# Substitutions in a minibinder against a putative Pasteurellaceae endonuclease

The target is a putative endonuclease from Pasteurellaceae, possibly one domain of it.

Target sequence: MKYLTELGLPLIKPHFAQNIELGNTDLIAAKPWSVYLLHCSNQAFYCGISNQPEQRFKAHLAGKGAKFTRMHPPLEMRLVYQALSRAEASRLEAKIKRLSAAQKRSLWCKLAEYLSG

Starting binder: QFYDEELGMYFYDEDDFVNFTDTVVELGRESKSKKARRLAKRLKRTFKRFKKSKSKKDKRKLMRLMFKILDALA

Structure prediction before any mutation:
């Protein structure tokens, strides 16, 4: 994943709670946050975070997500990071918002497909 | 979208900026760190002042406080 470091973004490995093998779903849910990009109809890349990215994408499609994505409906969502606390996701969102449009496009092209509208 | 030269961040509109600022305030207020909670109170006051002033100076202070809080939560 060298493309992340070339953009000044951290390489983050998933963190697992030590008690996950005991079937404690509350501990598994402790780090449910993802950082995502939306490819919007005006070719912009909107960055956000969510603990339920599929539901968040549906909200964006319905015009209930954000003013920007209501004006420029999303075509596709891809995840940049997952398995984060809300604080970790917010920190990473801040870093991604420092990227130019060209840098966000470069990042987008290397992300795995996830959800399409 | 607008770009803040001091912090090198892009926001698509003021709603995007307001939502991000509110999120950081909430994270700091909920923190176990006394430093983060104190910074969150200052961030909230600075944000209220910025809404009236719209000044570059207040915006720079907002961004510095937000990163300090996020770093304290790391």

All structures and changes in binding described here are computed, not measured.

## Trial 1: F11→Q

Problem: Up, down or flat: predicted binding after F11→Q?

Solution: Down. Binder F11, in strand 2, packs against target K97, and with glutamine the binder has no reliable pose. The ring probably covers the lysine's hydrocarbon stem better than a polar amide can. The starting design remains the incumbent, the best so far.

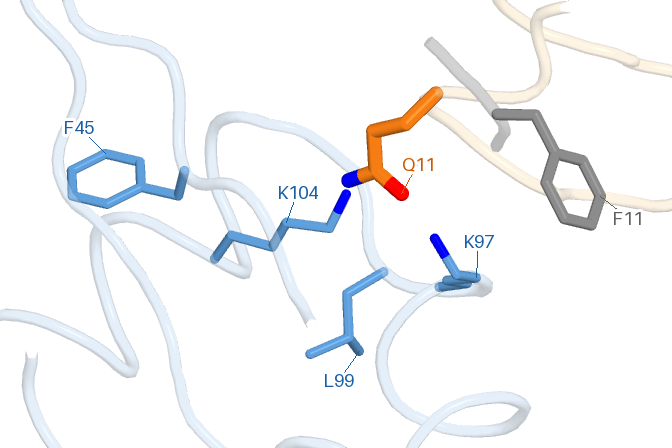
F11→Q laid onto the earlier pose, with the old side chain gray, the new one orange, and target F45, K97, L99 and K104 blue. The close-ups each come from a single predicted structure, whose polar contacts are dashed; some don't hold up in repeat predictions, and the text doesn't count them.

## Trial 2: Y12→D

Problem: Would you expect Y12→D to destabilise the modelled complex?

Solution: Yes, it is likely destabilised. Binder loop residue Y12 lies against target A44, F45, Y46 and F68 and hydrogen-bonds to the F45 backbone. The variant cannot be placed confidently, plausibly because a short, charged aspartate suits this aromatic patch poorly. Y12 stays.

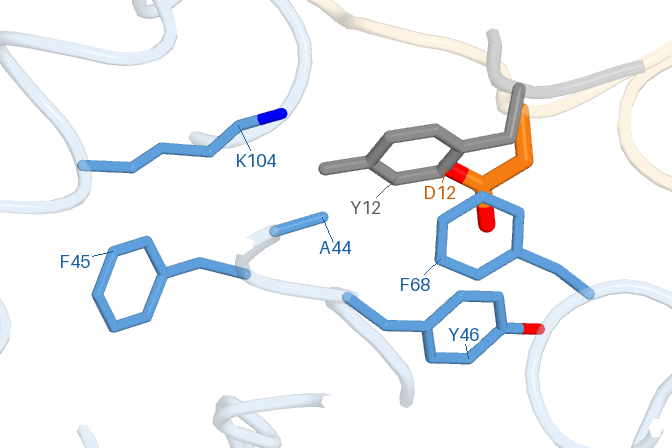
Y12→D laid onto the earlier pose, near target A44, F45, Y46 and F68.

## Trial 3: L70→M

Problem: Does L70→M help or hurt predicted binding?

Solution: It hurts. Binder L70, in helix 3, rests against target R91 and makes a backbone hydrogen bond to it. Methionine yields no dependable pose, suggesting that leucine's branched shape matters as well as its hydrophobicity. Leucine is retained.

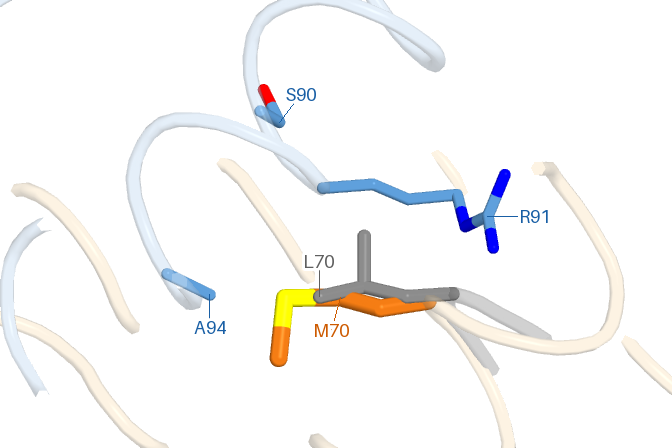
L70→M laid onto the earlier pose, near target S90, R91 and A94.

## Trial 4: L7→Q/L27→V/L73→I

Problem: Is predicted binding up, down or flat after L7→Q/L27→V/L73→I?

Solution: Up, and all three enter the incumbent. Binder loop position 7 still only grazes target R98. Position 27, in helix 1, still packs against target R86 and A87, and loop position 73 against A87. Binder F67 loses contact with target R98, as does binder A74 with target R91. These contacts do not explain the gain, and no single substitution can be credited.

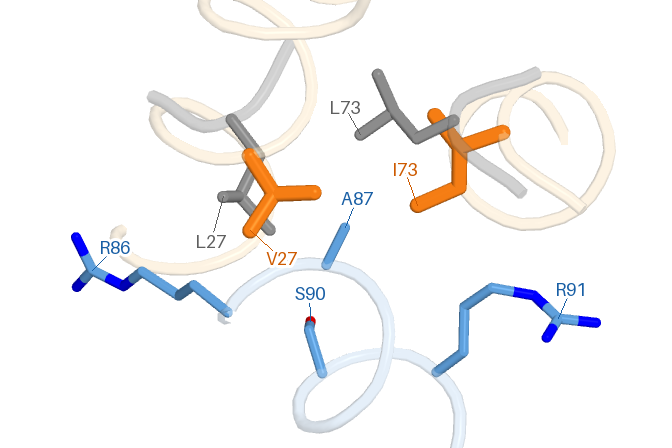
L27→V/L73→I beside target R86, A87, S90 and R91.

## Trial 5: M9→Q

Problem: Should M9→Q destabilise the modelled complex?

Solution: Yes, it likely does. Binder M9, in strand 2, packs against target A94, K97 and R98, whereas glutamine only brushes K97 and K104. Binder F67 and A74 regain their contacts, but binder Y10 loses its backbone hydrogen bond with target K97 and its packing against L99 and S100. Methionine, which stays, may help seat the strand.

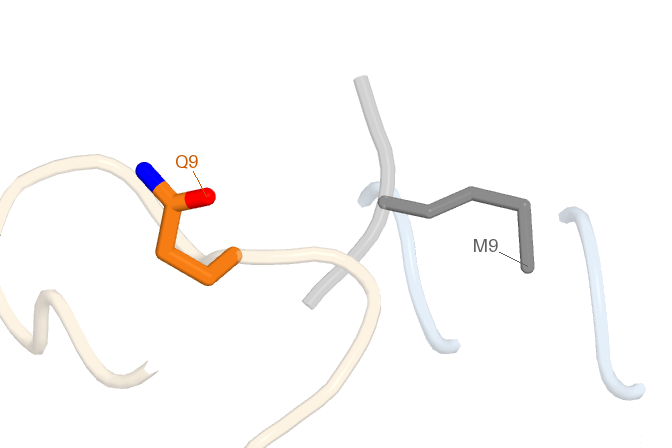
M9→Q with the old binder laid onto the new pose, and no target residue near enough to draw.

## Trial 6: A74→P

Problem: Is A74→P predicted to help or hurt?

Solution: It helps. The binder's last residue hardly meets target R91 in either form, but neighbouring binder I73 gains a backbone hydrogen bond to that arginine. Proline's restricted backbone may hold the tail in a useful shape. P74 joins the incumbent.

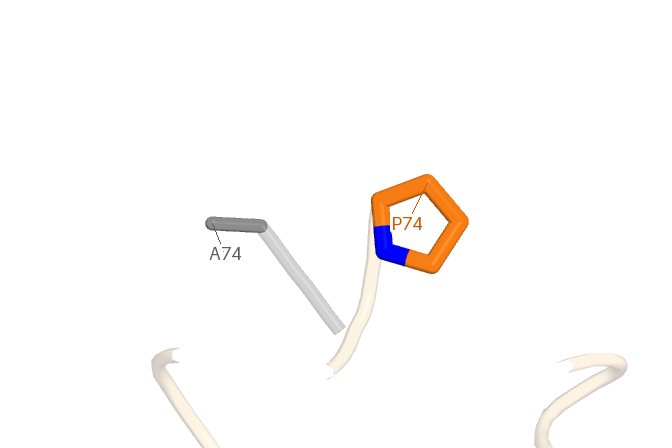
A74→P with the old binder laid onto the new pose, and no target residue within drawing range.

## Trial 7: F20→M/V27→F/I73→L

Problem: Up, down or flat: computed binding after F20→M/V27→F/I73→L?

Solution: Far down, so none is kept. In the incumbent, helix 1 sets F20 against target E93, A94 and K97, and V27 against target R86 and A87, while binder I73 meets target A87 and R91. The variant has no trustworthy pose. Losing one ring or crowding in another could be responsible, but the effects cannot be separated.

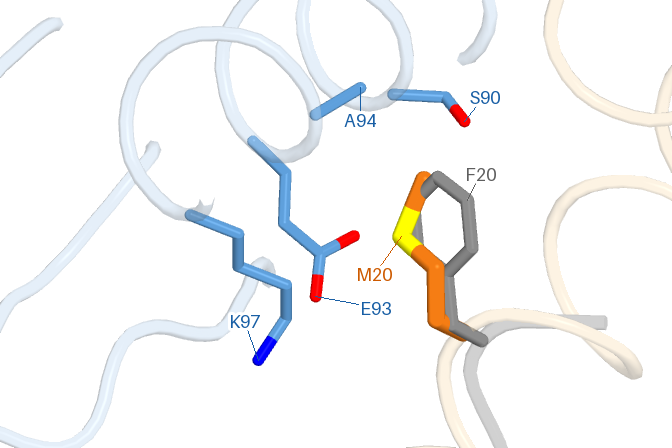
F20→M beside target S90, E93, A94 and K97.

## Trial 8: M9→Q

Problem: Would you expect M9→Q to destabilise the modelled complex now that the binder carries P74?

Solution: Yes, it likely does again. Packing against target A94, K97 and R98 dwindles to glancing contact with the last two. Binder F67 picks up target R98, but binder Y10, Y12 and D15 lose packing against target S100, A44 and K67, respectively. Both trials point to a nonpolar side chain here, and M9 stays.

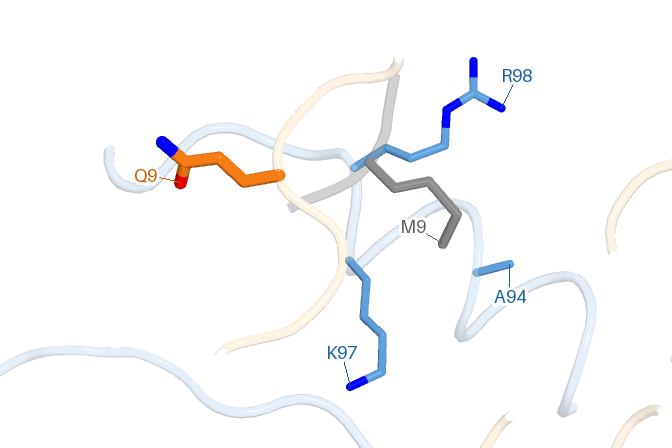
M9→Q beside target A94, K97 and R98.

## Trial 9: L70→R

Problem: Does L70→R help or hurt computed binding?

Solution: It hurts badly and is discarded. Binder L70 packs against target S90 and R91 and keeps its backbone hydrogen bond to R91; arginine leaves the pose uncertain. Like methionine it lacks leucine's shape, and its positive charge probably adds repulsion from R91.

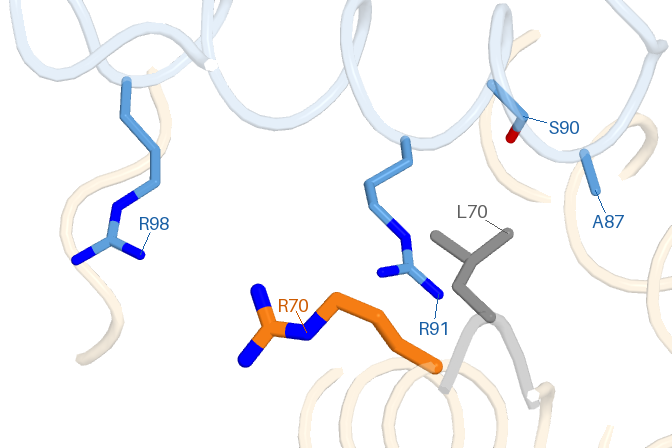
L70→R beside target A87, S90, R91 and R98.

## Trial 10: T23→N

Problem: Does predicted binding go up, down or stay flat after T23→N?

Solution: Up. Binder T23, in helix 1, scarcely reaches target I49, R86 and S90, while asparagine hydrogen-bonds to R86 and S90. The extra reach appears to outweigh the loss of binder E26's salt bridge with target R86 and binder Y10's packing against target S100. N23 is carried forward.

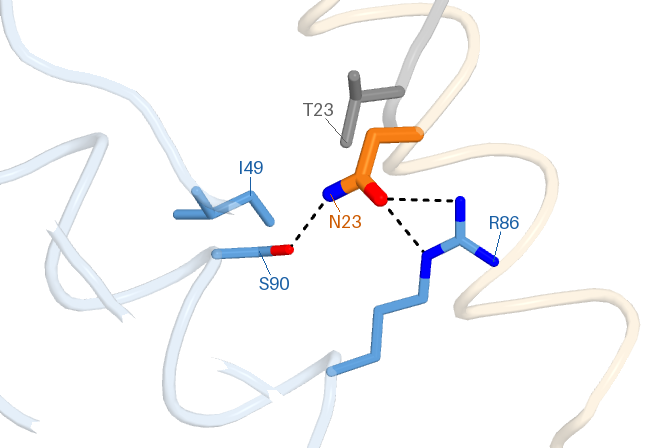
T23→N beside target I49, R86 and S90.

## Trial 11: F11→W

Problem: Would F11→W destabilise the modelled complex?

Solution: Yes, it likely would. Tryptophan packs against target K97 just as phenylalanine does, so the contacts leave the decline unexplained. Aromatic character alone seems insufficient, and the incumbent keeps F11.

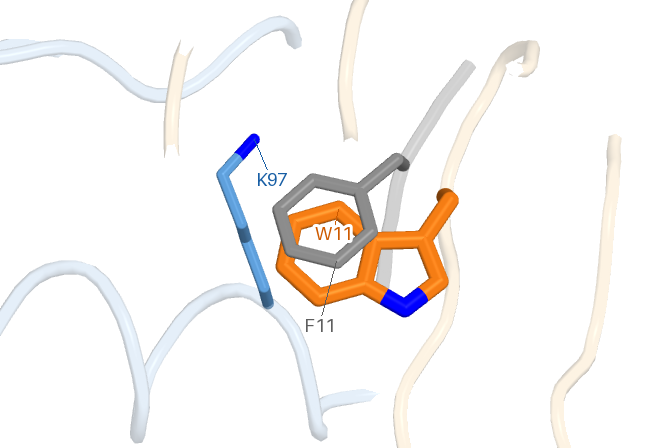
F11→W beside target K97.

## Trial 12: N23→W

Problem: In the prediction, does N23→W help or hurt?

Solution: It hurts greatly. Binder N23 hydrogen-bonds to target R86 and S90, whereas the tryptophan variant finds no convincing pose. The double ring is probably too large for this spot. N23 stays.

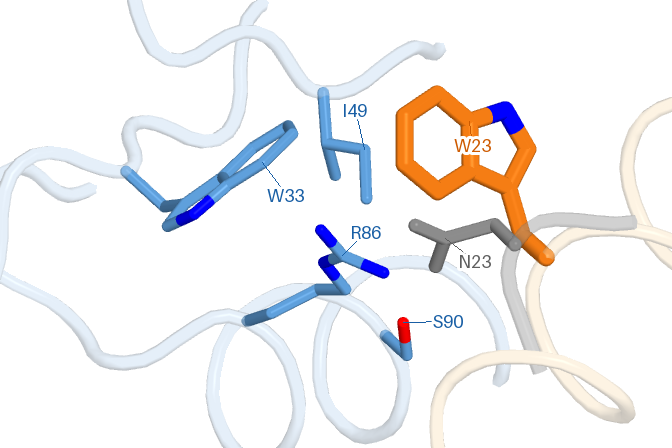
N23→W beside target W33, I49, R86 and S90.

## Trial 13: Q1→M/F11→H/F20→Y

Problem: Up, down or flat: modelled binding after Q1→M/F11→H/F20→Y?

Solution: Far down, and the incumbent stands. Binder Q1 has no steady target contact, but F11 covers target K97, and F20 covers target E93 and A94. No reliable pose emerges. Making both rings more polar may spoil their packing, though no substitution is isolated.

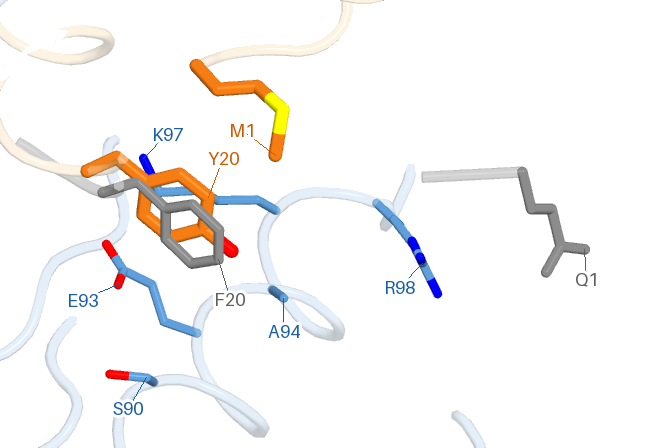
F20→Y and Q1→M, with target S90, E93, A94, K97 and R98.

## Trial 14: N23→L

Problem: Would you expect N23→L to destabilise the modelled complex?

Solution: No, stability likely stays about the same. Leucine trades hydrogen bonds to target R86 and S90 for packing against I49 and S90, and binder E26 recovers its salt bridge with R86. Given the threonine and tryptophan results, size seems to matter more here than polarity. The incumbent keeps N23.

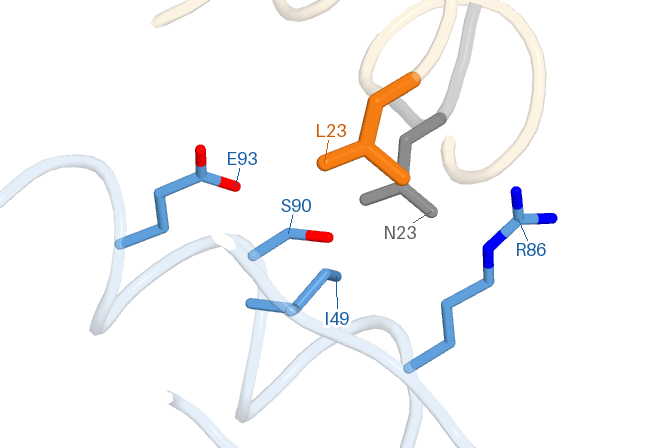
N23→L beside target I49, R86, S90 and E93.

## Trial 15: N19→E

Problem: Does N19→E help or hurt predicted binding?

Solution: It helps, and E19 is adopted. Binder N19, in helix 1, only skims target G65; the longer, negative glutamate forms a salt bridge with target R56. Binder D13 gains a hydrogen bond to the target K67 backbone, binder D16 gains one to target Y46, and binder D15 packs against target A66. Together these probably outweigh binder N23's lost hydrogen bond to target S90.

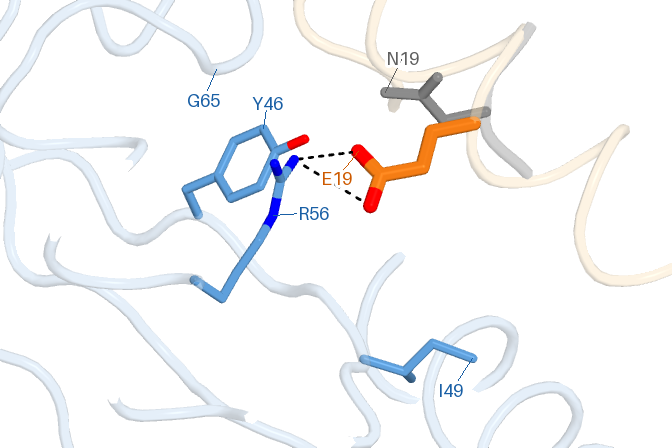
N19→E beside target Y46, I49, R56 and G65.

## Trial 16: E19→S/E26→R/P74→A

Problem: Is predicted binding up, down or flat after E19→S/E26→R/P74→A?

Solution: Far down, so all three are dropped. Binder S19 loses the salt bridge with target R56. In helix 1, R26 still packs against target R86 but brings like charges together. Binder A74 packs against target R91 in place of proline's backbone hydrogen bond. Elsewhere, binder N23 and L70 gain contact with target S90, while binder Q7 and D15 lose hydrogen bonds. Poorer charge pairing is a plausible cause, but the blame cannot be divided.

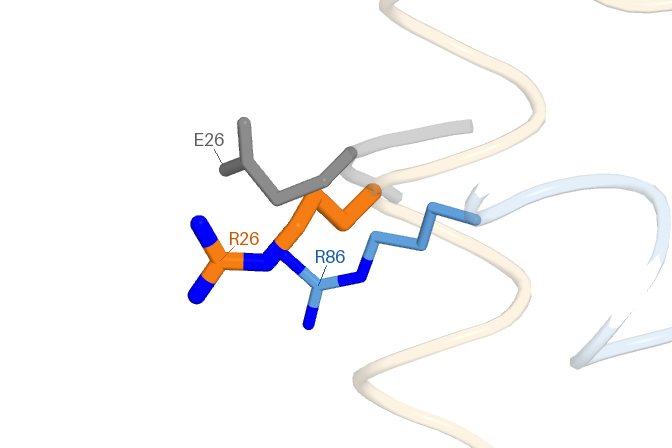
E26→R beside target R86.

## Trial 17: V27→Y

Problem: Should V27→Y destabilise the modelled complex?

Solution: Yes, likely by a large margin. Binder V27 sits against target R86 and A87, and tyrosine gives no credible pose. Leucine and valine are both accommodated here, while both variants with a ring fare far worse, suggesting limited room. V27 stays.

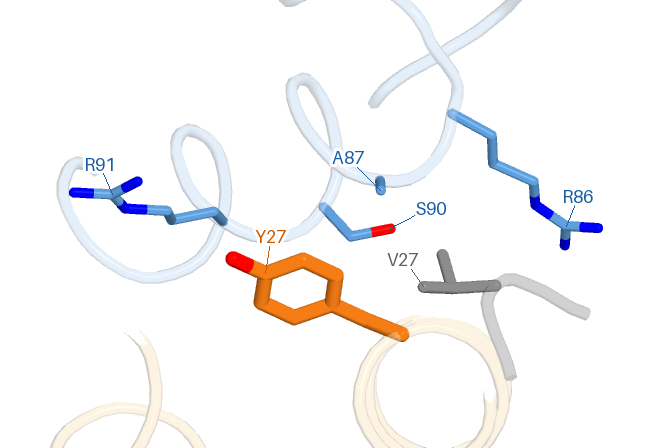
V27→Y beside target R86, A87, S90 and R91.

## The resulting design

The best design carries L7→Q/N19→E/T23→N/L27→V/L73→I/A74→P. Its predicted binding is far better than the starting design's, and its interface is modelled with confidence.

Final binder: QFYDEEQGMYFYDEDDFVEFTDNVVEVGRESKSKKARRLAKRLKRTFKRFKKSKSKKDKRKLMRLMFKILDAIP

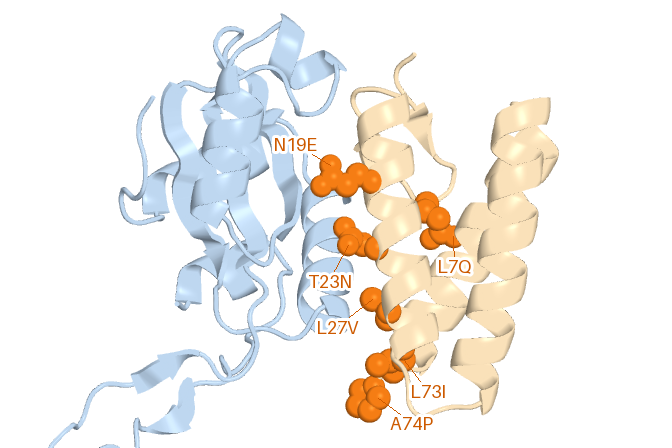
The final complex, with the target pale blue, the binder pale orange and the substituted side chains as orange spheres.

## What this target wants from a binder

The predictions favor close nonpolar packing along the target helix running from R86 to R98. On the binder, that means methionine at 9, phenylalanine at 11 and leucine at 70, with aliphatic residues at 27 and 73. Binder F20 also packs there, though it is never varied alone. Binder Y12 covers the target's aromatic patch, and Y10 pairs its backbone with target K97.

They also favor acidic side chains facing the target's positive charges: binder E19 pairs with R56, and binder D15, D16 and E30, all unvaried, pair with target R70, K97 and R86, respectively. Binder position 23 suits a medium-sized residue, asparagine or leucine, and proline at 74 appears to help the tail hydrogen-bond to target R91.

The predictions disfavor polar replacements at binder positions 9, 11 and 12, bulky rings at 23 and 27, even conservative swaps at 11 and 70, and probably positive charge near target R86 and R91.